Reading a nanobody interface, mutation by mutation

The target is a secretion system C-terminal sorting domain-containing protein from Phaeodactylibacter, or possibly one domain of it. The binding site spans a set of beta strands and nearby loops.

Target sequence: MKTLLLFVTILGLAATANPYASNHLQSEETLGGSITVENVVVLLTTTNDPSENILTIEVYDGAMVVMSFTGCGASVCRNNISLLANGTYSVVVTTDAGSFSGGITK

Starting nanobody sequence: EVQLVESGGGLVQPGGSLRLSCAASGFTISKYLMSWVRQAPGKGLEWIGRIGVVDYASYNPSLKSLVTISRDNSKNTLYLQMNSLRAEDTATYYCARDNPPDEGFDYWGQGTTVTVSS

In silico complex, binder last:
Amino acid sequence: MKTLLLFVTILGLAATANPYASNHLQSEETLGGSITVENVVVLLTTTNDPSENILTIEVYDGAMVVMSFTGCGASVCRNNISLLANGTYSVVVTTDAGSFSGGITK
Amino acid sequence: EVQLVESGGGLVQPGGSLRLSCAASGFTISKYLMSWVRQAPGKGLEWIGRIGVVDYASYNPSLKSLVTISRDNSKNTLYLQMNSLRAEDTATYYCARDNPPDEGFDYWGQGTTVTVSS
Repeated sequence: MKTLLLFVTILGLAATANPYASNHLQSEETLGGSITVENVVVLLTTTNDPSENILTIEVYDGAMVVMSFTGCGASVCRNNISLLANGTYSVVVTTDAGSFSGGITK
Repeated sequence: EVQLVESGGGLVQPGGSLRLSCAASGFTISKYLMSWVRQAPGKGLEWIGRIGVVDYASYNPSLKSLVTISRDNSKNTLYLQMNSLRAEDTATYYCARDNPPDEGFDYWGQGTTVTVSS
């Protein structure tokens, strides 16, 4: 959805260059993980490598953050999202090895 | 309107250091995931790293020891500190606003050029 806004920007003004030729970032050294909603109100995040620790969890509505968590420091985190409105969100998890992301529905 | 303006590029000697700035307007950078990307002459885009809203940064592993990303929310400005610069670090450097979880970017700056040469 947000890609359409970038498309308009690229077409309108950049006569000489496409400032982004690929949608891929150079990947981190993480093995990834999972992001799920438990019991409607708990955001469960896990790393696939149990030695990889979660540092931050950020919940986005579109491109703007609406909720964030720190202080886990472990491979499995549970965070209260009861105050989050029902809807679809993007979640970005940053670990000591990299980051991974995914969508959720509450 | 959203704008990102990079500055601080120029000519620097090998082994030198440089801090690039990215002034944002039209949005509050403290609410968004922000990245630095570079493109060396004749090469594809290379992701440098990104900084989240709680000031944790993730880096391209090949560049992690050479760069630091920070921001000053009071100035709505993103920074890239680069140290021990080498000729292969010659590139145009861009700041960009990430578009999670799609791994793409919805806004880019015009770029600032860094040339590492004696």

Every structure and outcome here reflects a computer prediction, and none is a laboratory measurement. Numbering runs sequentially along each chain, with no antibody scheme, and residues belong to the binder unless identified as the target's. CDR1, CDR2 and CDR3 are the nanobody's variable loops. Each design is built from, and compared with, the best one so far, called the parent sequence.

Q: What does L33M, in CDR1, do?

A: It is predicted to weaken binding. L33 rests against target Y60, whereas the methionine variant cannot be placed with confidence. Both side chains are hydrophobic, so the branched, less flexible shape of leucine may be what suits this aromatic ring.

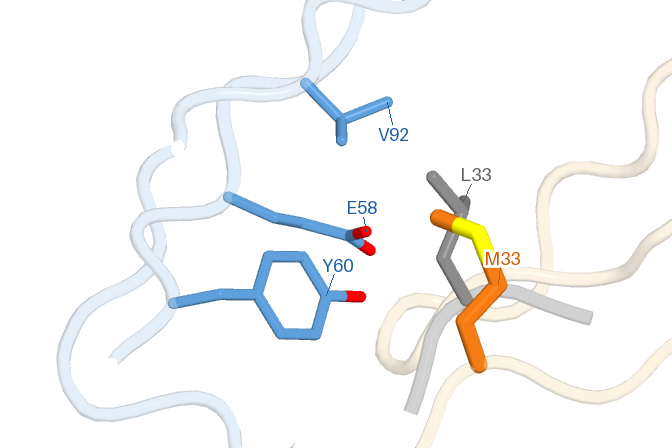
L33M beside target E58, Y60 and V92, with the old side chain gray, the new one orange and target residues blue. The close-ups each come from a single predicted structure, whose polar contacts are dashed; the discussion ignores those that don't recur across predictions.

Q: How do P100G and E103F fare together in CDR3?

A: The design underperforms in silico, and its binding position is uncertain. In the parent sequence, P100 lies against target Y60 and V92 and makes a backbone hydrogen bond to target S90, while E103 has no consistent partner. Glycine removes the proline ring and may loosen the loop, though this pair alone cannot assign responsibility.

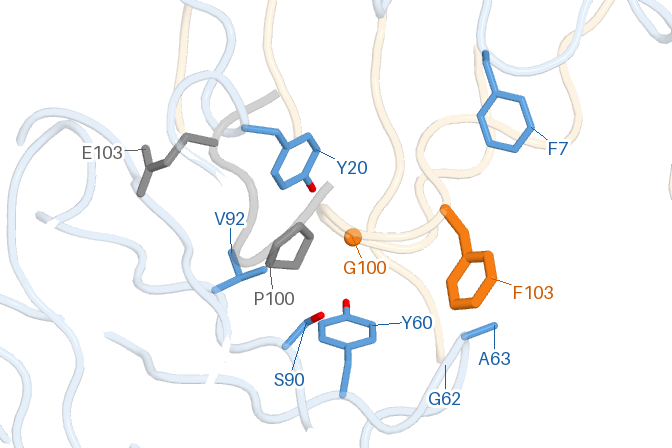
P100G and E103F, with target residues including Y60, S90 and V92.

Q: What follows from Y32P in CDR1 with Y107V in CDR3?

A: Predicted binding is greatly reduced, and no reliable complex emerges. Y32 covers target A63 and M64, whereas Y107 has no lasting contact. Proline gives up that aromatic surface and could distort CDR1, although the valine may contribute too.

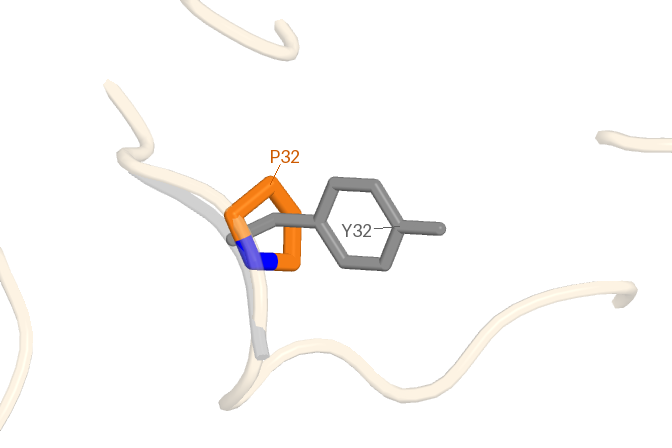
Y32P, with the old binder overlaid on the new pose and no target residue near enough to draw.

Q: How does G52Y, in CDR2, compare?

A: This design is expected to be a much weaker binder. G52 only grazes target E58, and with tyrosine the nanobody has no convincing placement. The position may lack room for a ring, or need a backbone shape that glycine adopts most easily.

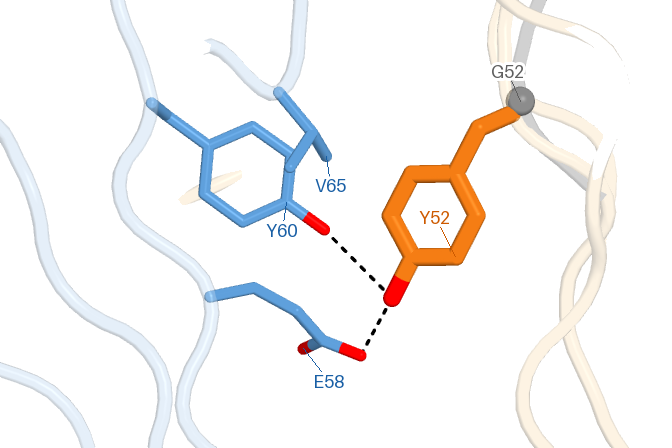
G52Y near target E58, Y60 and V65, with the old binder overlaid on the new pose.

Q: What about G52R with Y56L, both in CDR2?

A: The pair underperforms badly in silico and leaves the docking unresolved. It replaces Y56, which leans on target L55 and T56, and again puts bulk at position 52. Arginine could in principle pair with target E58, so its sharing tyrosine's outcome suggests a problem of space or backbone shape, with Y56L a possible second cause.

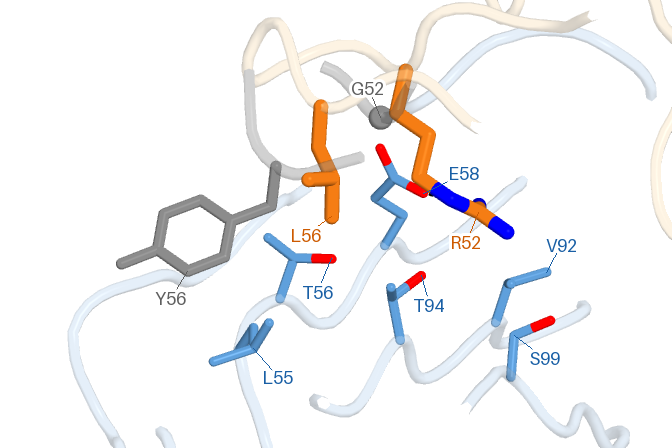
G52R and Y56L, with target residues including L55, T56 and E58.

Q: What is the effect of K31V in CDR1?

A: Predicted binding is essentially unchanged, and the parent sequence keeps K31. Both residues sit against target M64 and V65 and form a backbone-to-backbone hydrogen bond with the latter. That bond needs no particular side chain, which probably explains the tolerance.

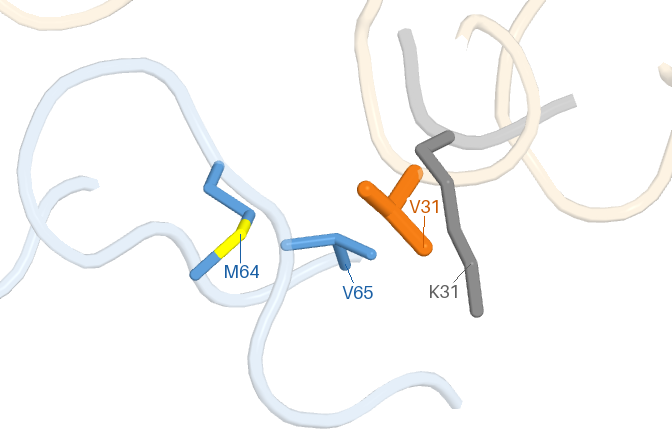
K31V beside target M64 and V65.

Q: What does E103F do by itself?

A: It is predicted to strengthen binding and enters the parent sequence. Where glutamate has no stable contact, phenylalanine nestles against target Q26, V92 and S101, with a backbone hydrogen bond to that glutamine. The nanobody also shifts, bringing framework L45 onto target L25, while R50 gains a hydrogen bond to target Q26 and a salt bridge to target E28. The ring plausibly covers surface that a charged side chain leaves exposed. This result also points to P100G as the liability in the earlier pair.

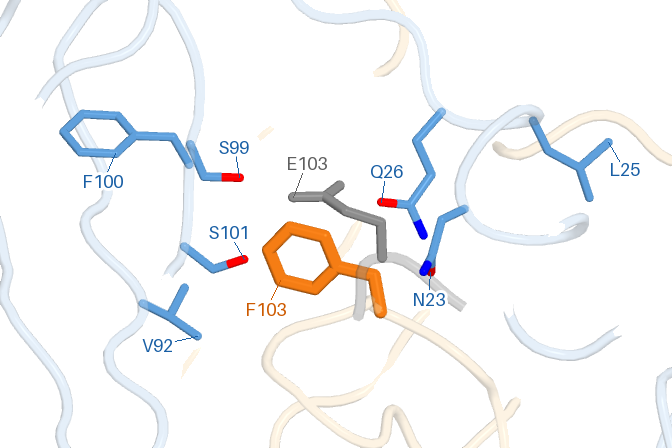
E103F, with target residues including Q26, V92 and S101.

Q: How does CDR3 respond to P100G with D102R?

A: Predicted binding is sharply reduced, with no dependable arrangement of the two chains. D102 has no regular partner to lose, but P100 presses on target Y60 and V92. Losing proline is again the likely problem, though the charge reversal may add to it.

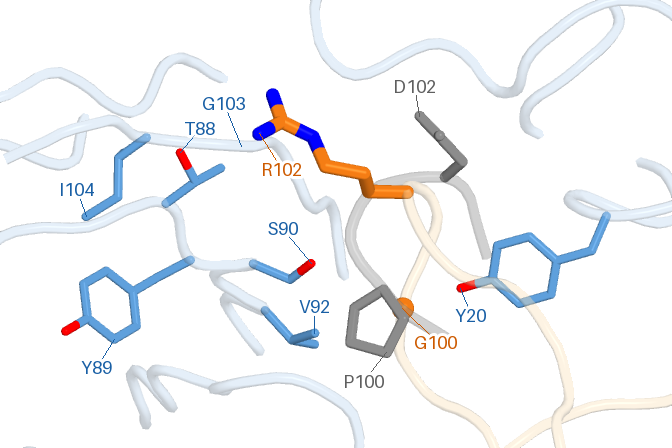
P100G and D102R, with target residues including Y20, S90 and V92.

Q: What happens with S58H in CDR2?

A: The design is expected to be a weaker binder. Histidine keeps serine's contact with target G98 but loses its hydrogen bond to target S99. As the binder moves, P100 reaches target A63 and P101 reaches target G62, while framework W47 and P61 leave target E28. A small hydroxyl seems to fit here better than a ring.

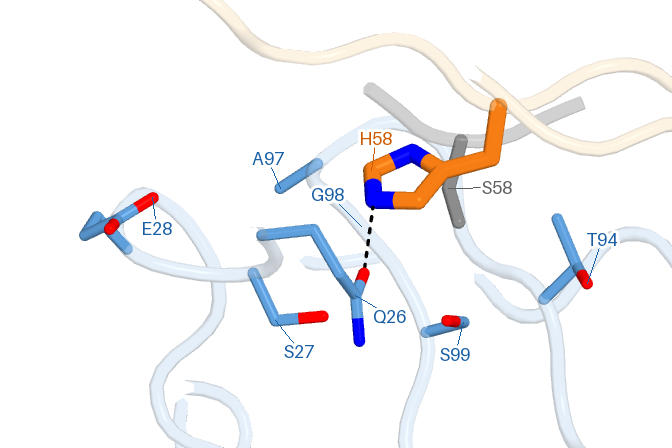
S58H, with target residues including E28, G98 and S99.

Q: And D102S, in CDR3?

A: It performs about the same in silico and is not carried forward. Neither aspartate nor serine engages the target consistently, which probably explains the indifference. A shift brings P100 to target A63 and P101 to target G62 but separates W47 from target L25.

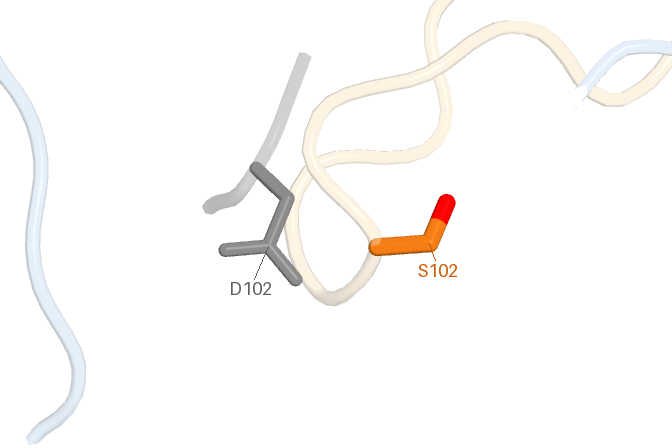
D102S, with the old binder superposed on the new pose and no target residue close enough to show.

Q: What comes of pairing N99Y and G104S in CDR3?

A: Predicted binding is improved, and both mutations join the parent sequence. N99 only skims target G62 and A63, whereas tyrosine settles against them in an adjusted pose. G104 brushes target P19 and S22, and serine brushes only the latter. A broad ring lying over small loop residues is the more apparent explanation, but neither mutation is tested alone.

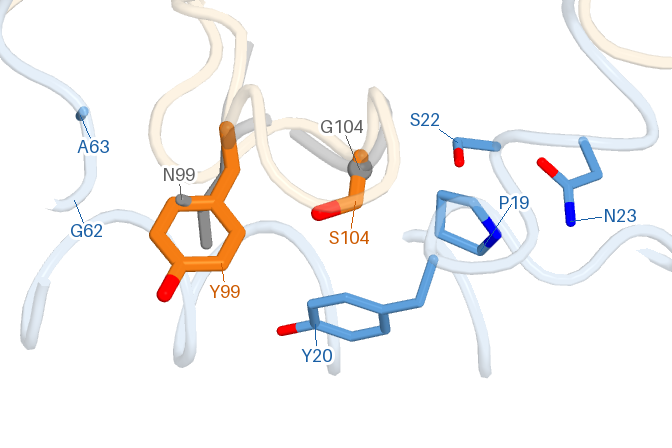
N99Y and G104S, with target residues including S22, G62 and A63.

Q: How does the CDR3 combination P100E and F103Y perform?

A: It is predicted to weaken binding greatly, and no trustworthy pose results. In the parent sequence, P100 meets target Y60 and V92, and F103 meets target S101. A charge beside that hydrophobic patch could be costly, as could burying tyrosine's added hydroxyl.

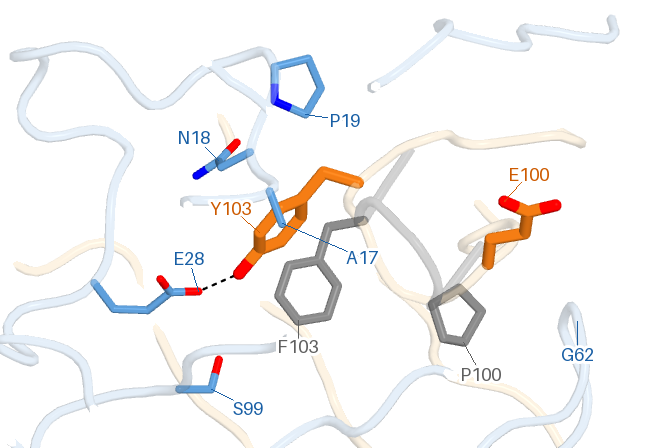
P100E and F103Y, with target residues including E28, G62 and S99 and the old binder overlaid on the new pose.

Q: What if CDR3 takes P100L and Y107F?

A: The design underperforms by a wide margin in silico and cannot be docked reliably. Y107 has no persistent contact, and leucine is chemically compatible with proline's partners, target Y60 and V92. Hydrophobicity alone therefore seems insufficient at position 100, where proline's rigidity may matter, although Y107F is not ruled out.

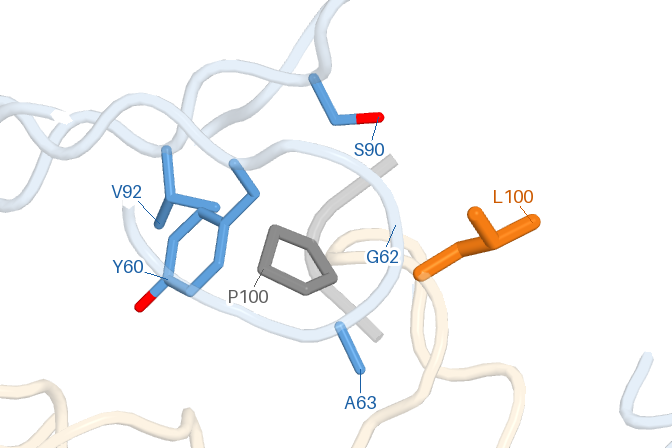
P100L, with target residues including Y60, S90 and V92.

Q: Where do Y99H and F103R, also in CDR3, leave the design?

A: Predicted binding is reduced. Histidine still touches target G62 and A63, while arginine trades phenylalanine's contact with target S101 for packing and a salt bridge at target E28. The binder moves, parting L33 from target V92 and W47 from target L25. The new charge pair apparently fails to repay the lost hydrophobic packing, and either mutation could be responsible.

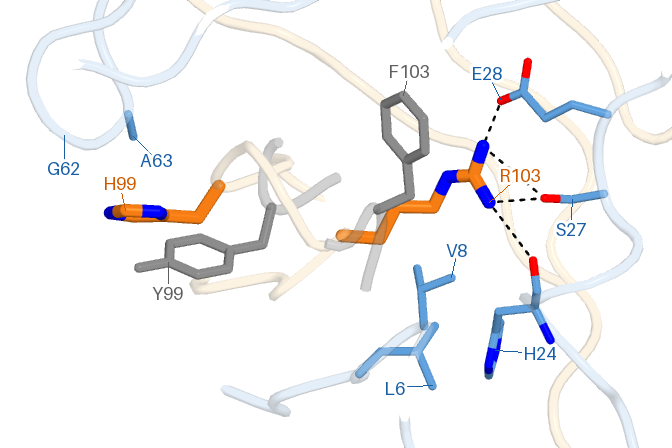
Y99H and F103R, with target residues including E28, G62 and A63.

Q: What do V54L and Y56I do in CDR2?

A: The design outperforms the parent sequence in silico and replaces it. Leucine retains valine's contacts with target T56 and T70 and its backbone hydrogen bond to target E58, and also reaches target S68. In the shifted pose, isoleucine keeps tyrosine's contact with target T56 but exchanges target L55 for target T94. These aliphatic side chains may fit the threonine methyl groups well, though the credit belongs to the pair.

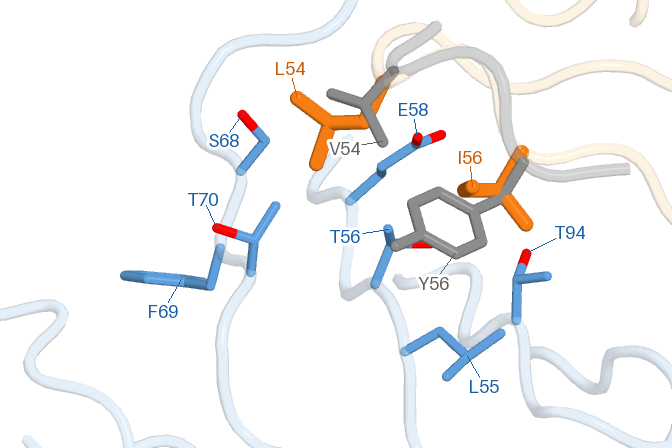
V54L and Y56I, with target residues including T56, S68, T70 and T94.

Q: What results from P100T with Y107Q in CDR3?

A: This is expected to be a far weaker binder. P100 rests on target Y60, whereas threonine touches target V92 and makes a backbone hydrogen bond to target S90. Glutamine loses Y107's glancing contact with target K2, and a shift takes L33 off target V92. The hydrogen bond seems a poor exchange for proline's packing and stiffness, but the two mutations cannot be separated.

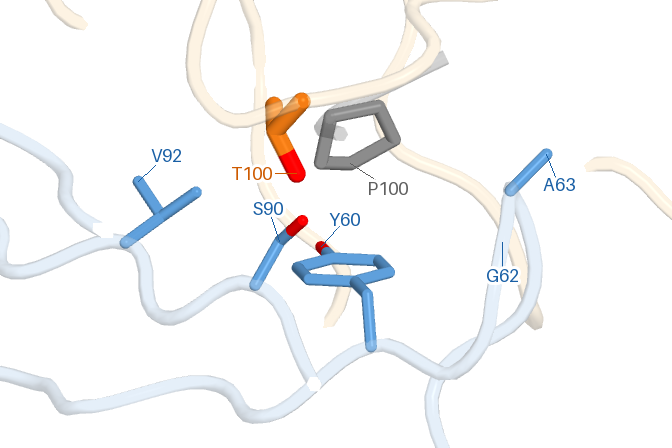
P100T, with target residues including Y60, S90 and V92.

Q: How does S35Y, in CDR1, turn out?

A: It is predicted to weaken binding substantially. Neither residue holds a contact with the target, so direct interactions do not explain the result. The binder repositions, with W47 gaining target E28 and S58 losing both target G98 and its hydrogen bond to target S99. Tyrosine's bulk may disturb the nanobody's own packing.

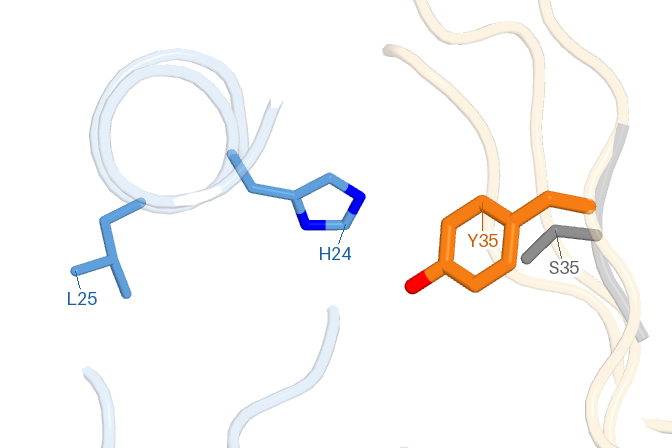
S35Y, shown with target H24 and L25.

Q: What is the outcome of Y32D in CDR1 with P101T in CDR3?

A: Predicted binding is severely reduced, and the binder's placement becomes doubtful. In the parent sequence, Y32 lies on target A63 and M64, and P101 on target G62. Both mutations thus alter the grip on one short stretch, which plausibly prefers rings to small polar replacements.

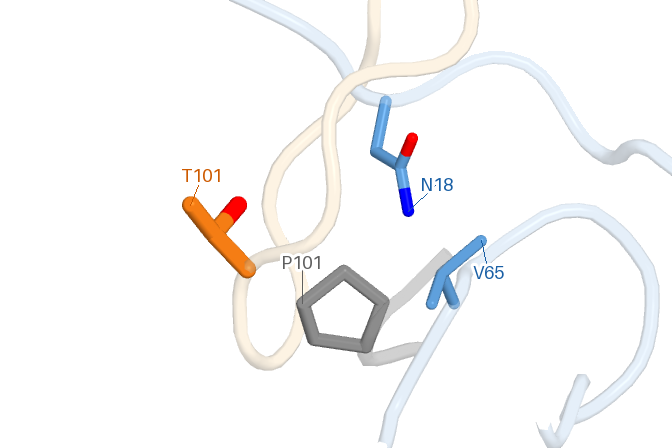
P101T with target N18 and V65, the old binder superposed on the new pose.

The best design overall carries V54L, Y56I, N99Y, E103F and G104S. It is expected to be a much stronger binder than the start, although its modelled interface is only moderately confident.

Final sequence: EVQLVESGGGLVQPGGSLRLSCAASGFTISKYLMSWVRQAPGKGLEWIGRIGVLDIASYNPSLKSLVTISRDNSKNTLYLQMNSLRAEDTATYYCARDYPPDFSFDYWGQGTTVTVSS

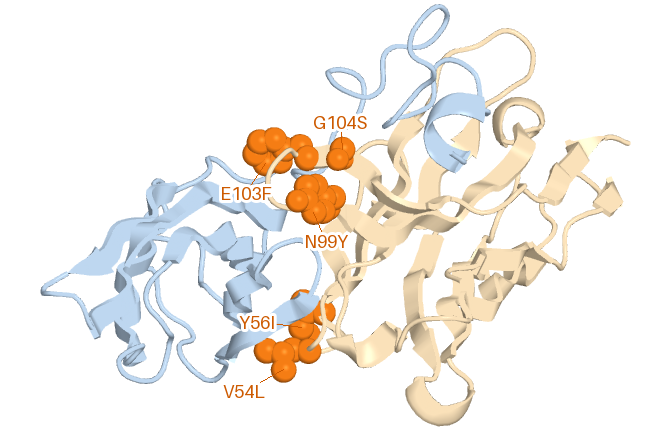
The whole final complex, with the target pale blue, the binder pale orange and side chains that differ from the start as orange spheres.

The predictions favor a binder that covers the target's stretch from Y60 to V65 with rings and hydrophobic side chains, supplied here by Y32, L33, V53, Y99, P100 and P101. Position 31 bonds through its backbone and accepts lysine or valine. On the neighboring strands, they favor aliphatic L54 and I56 together, backbone hydrogen bonds from positions 53 and 54 to target E58, and hydrogen bonds from R50 and a small S58 to target S99. The framework contributes too, with W47 on target L25 and Q26, W108 on target L6, T9 and I10, and K64 paired with target E29. Phenylalanine is preferred at 103, although its direct contacts do not persist in the final model.

The predictions disfavor bulk at positions 35, 52 and 58, methionine at 33, and every design tried that replaces Y32 or P100, though those replacements always come with a second mutation. They also argue against accepting a new salt bridge or hydrogen bond at the expense of existing hydrophobic packing.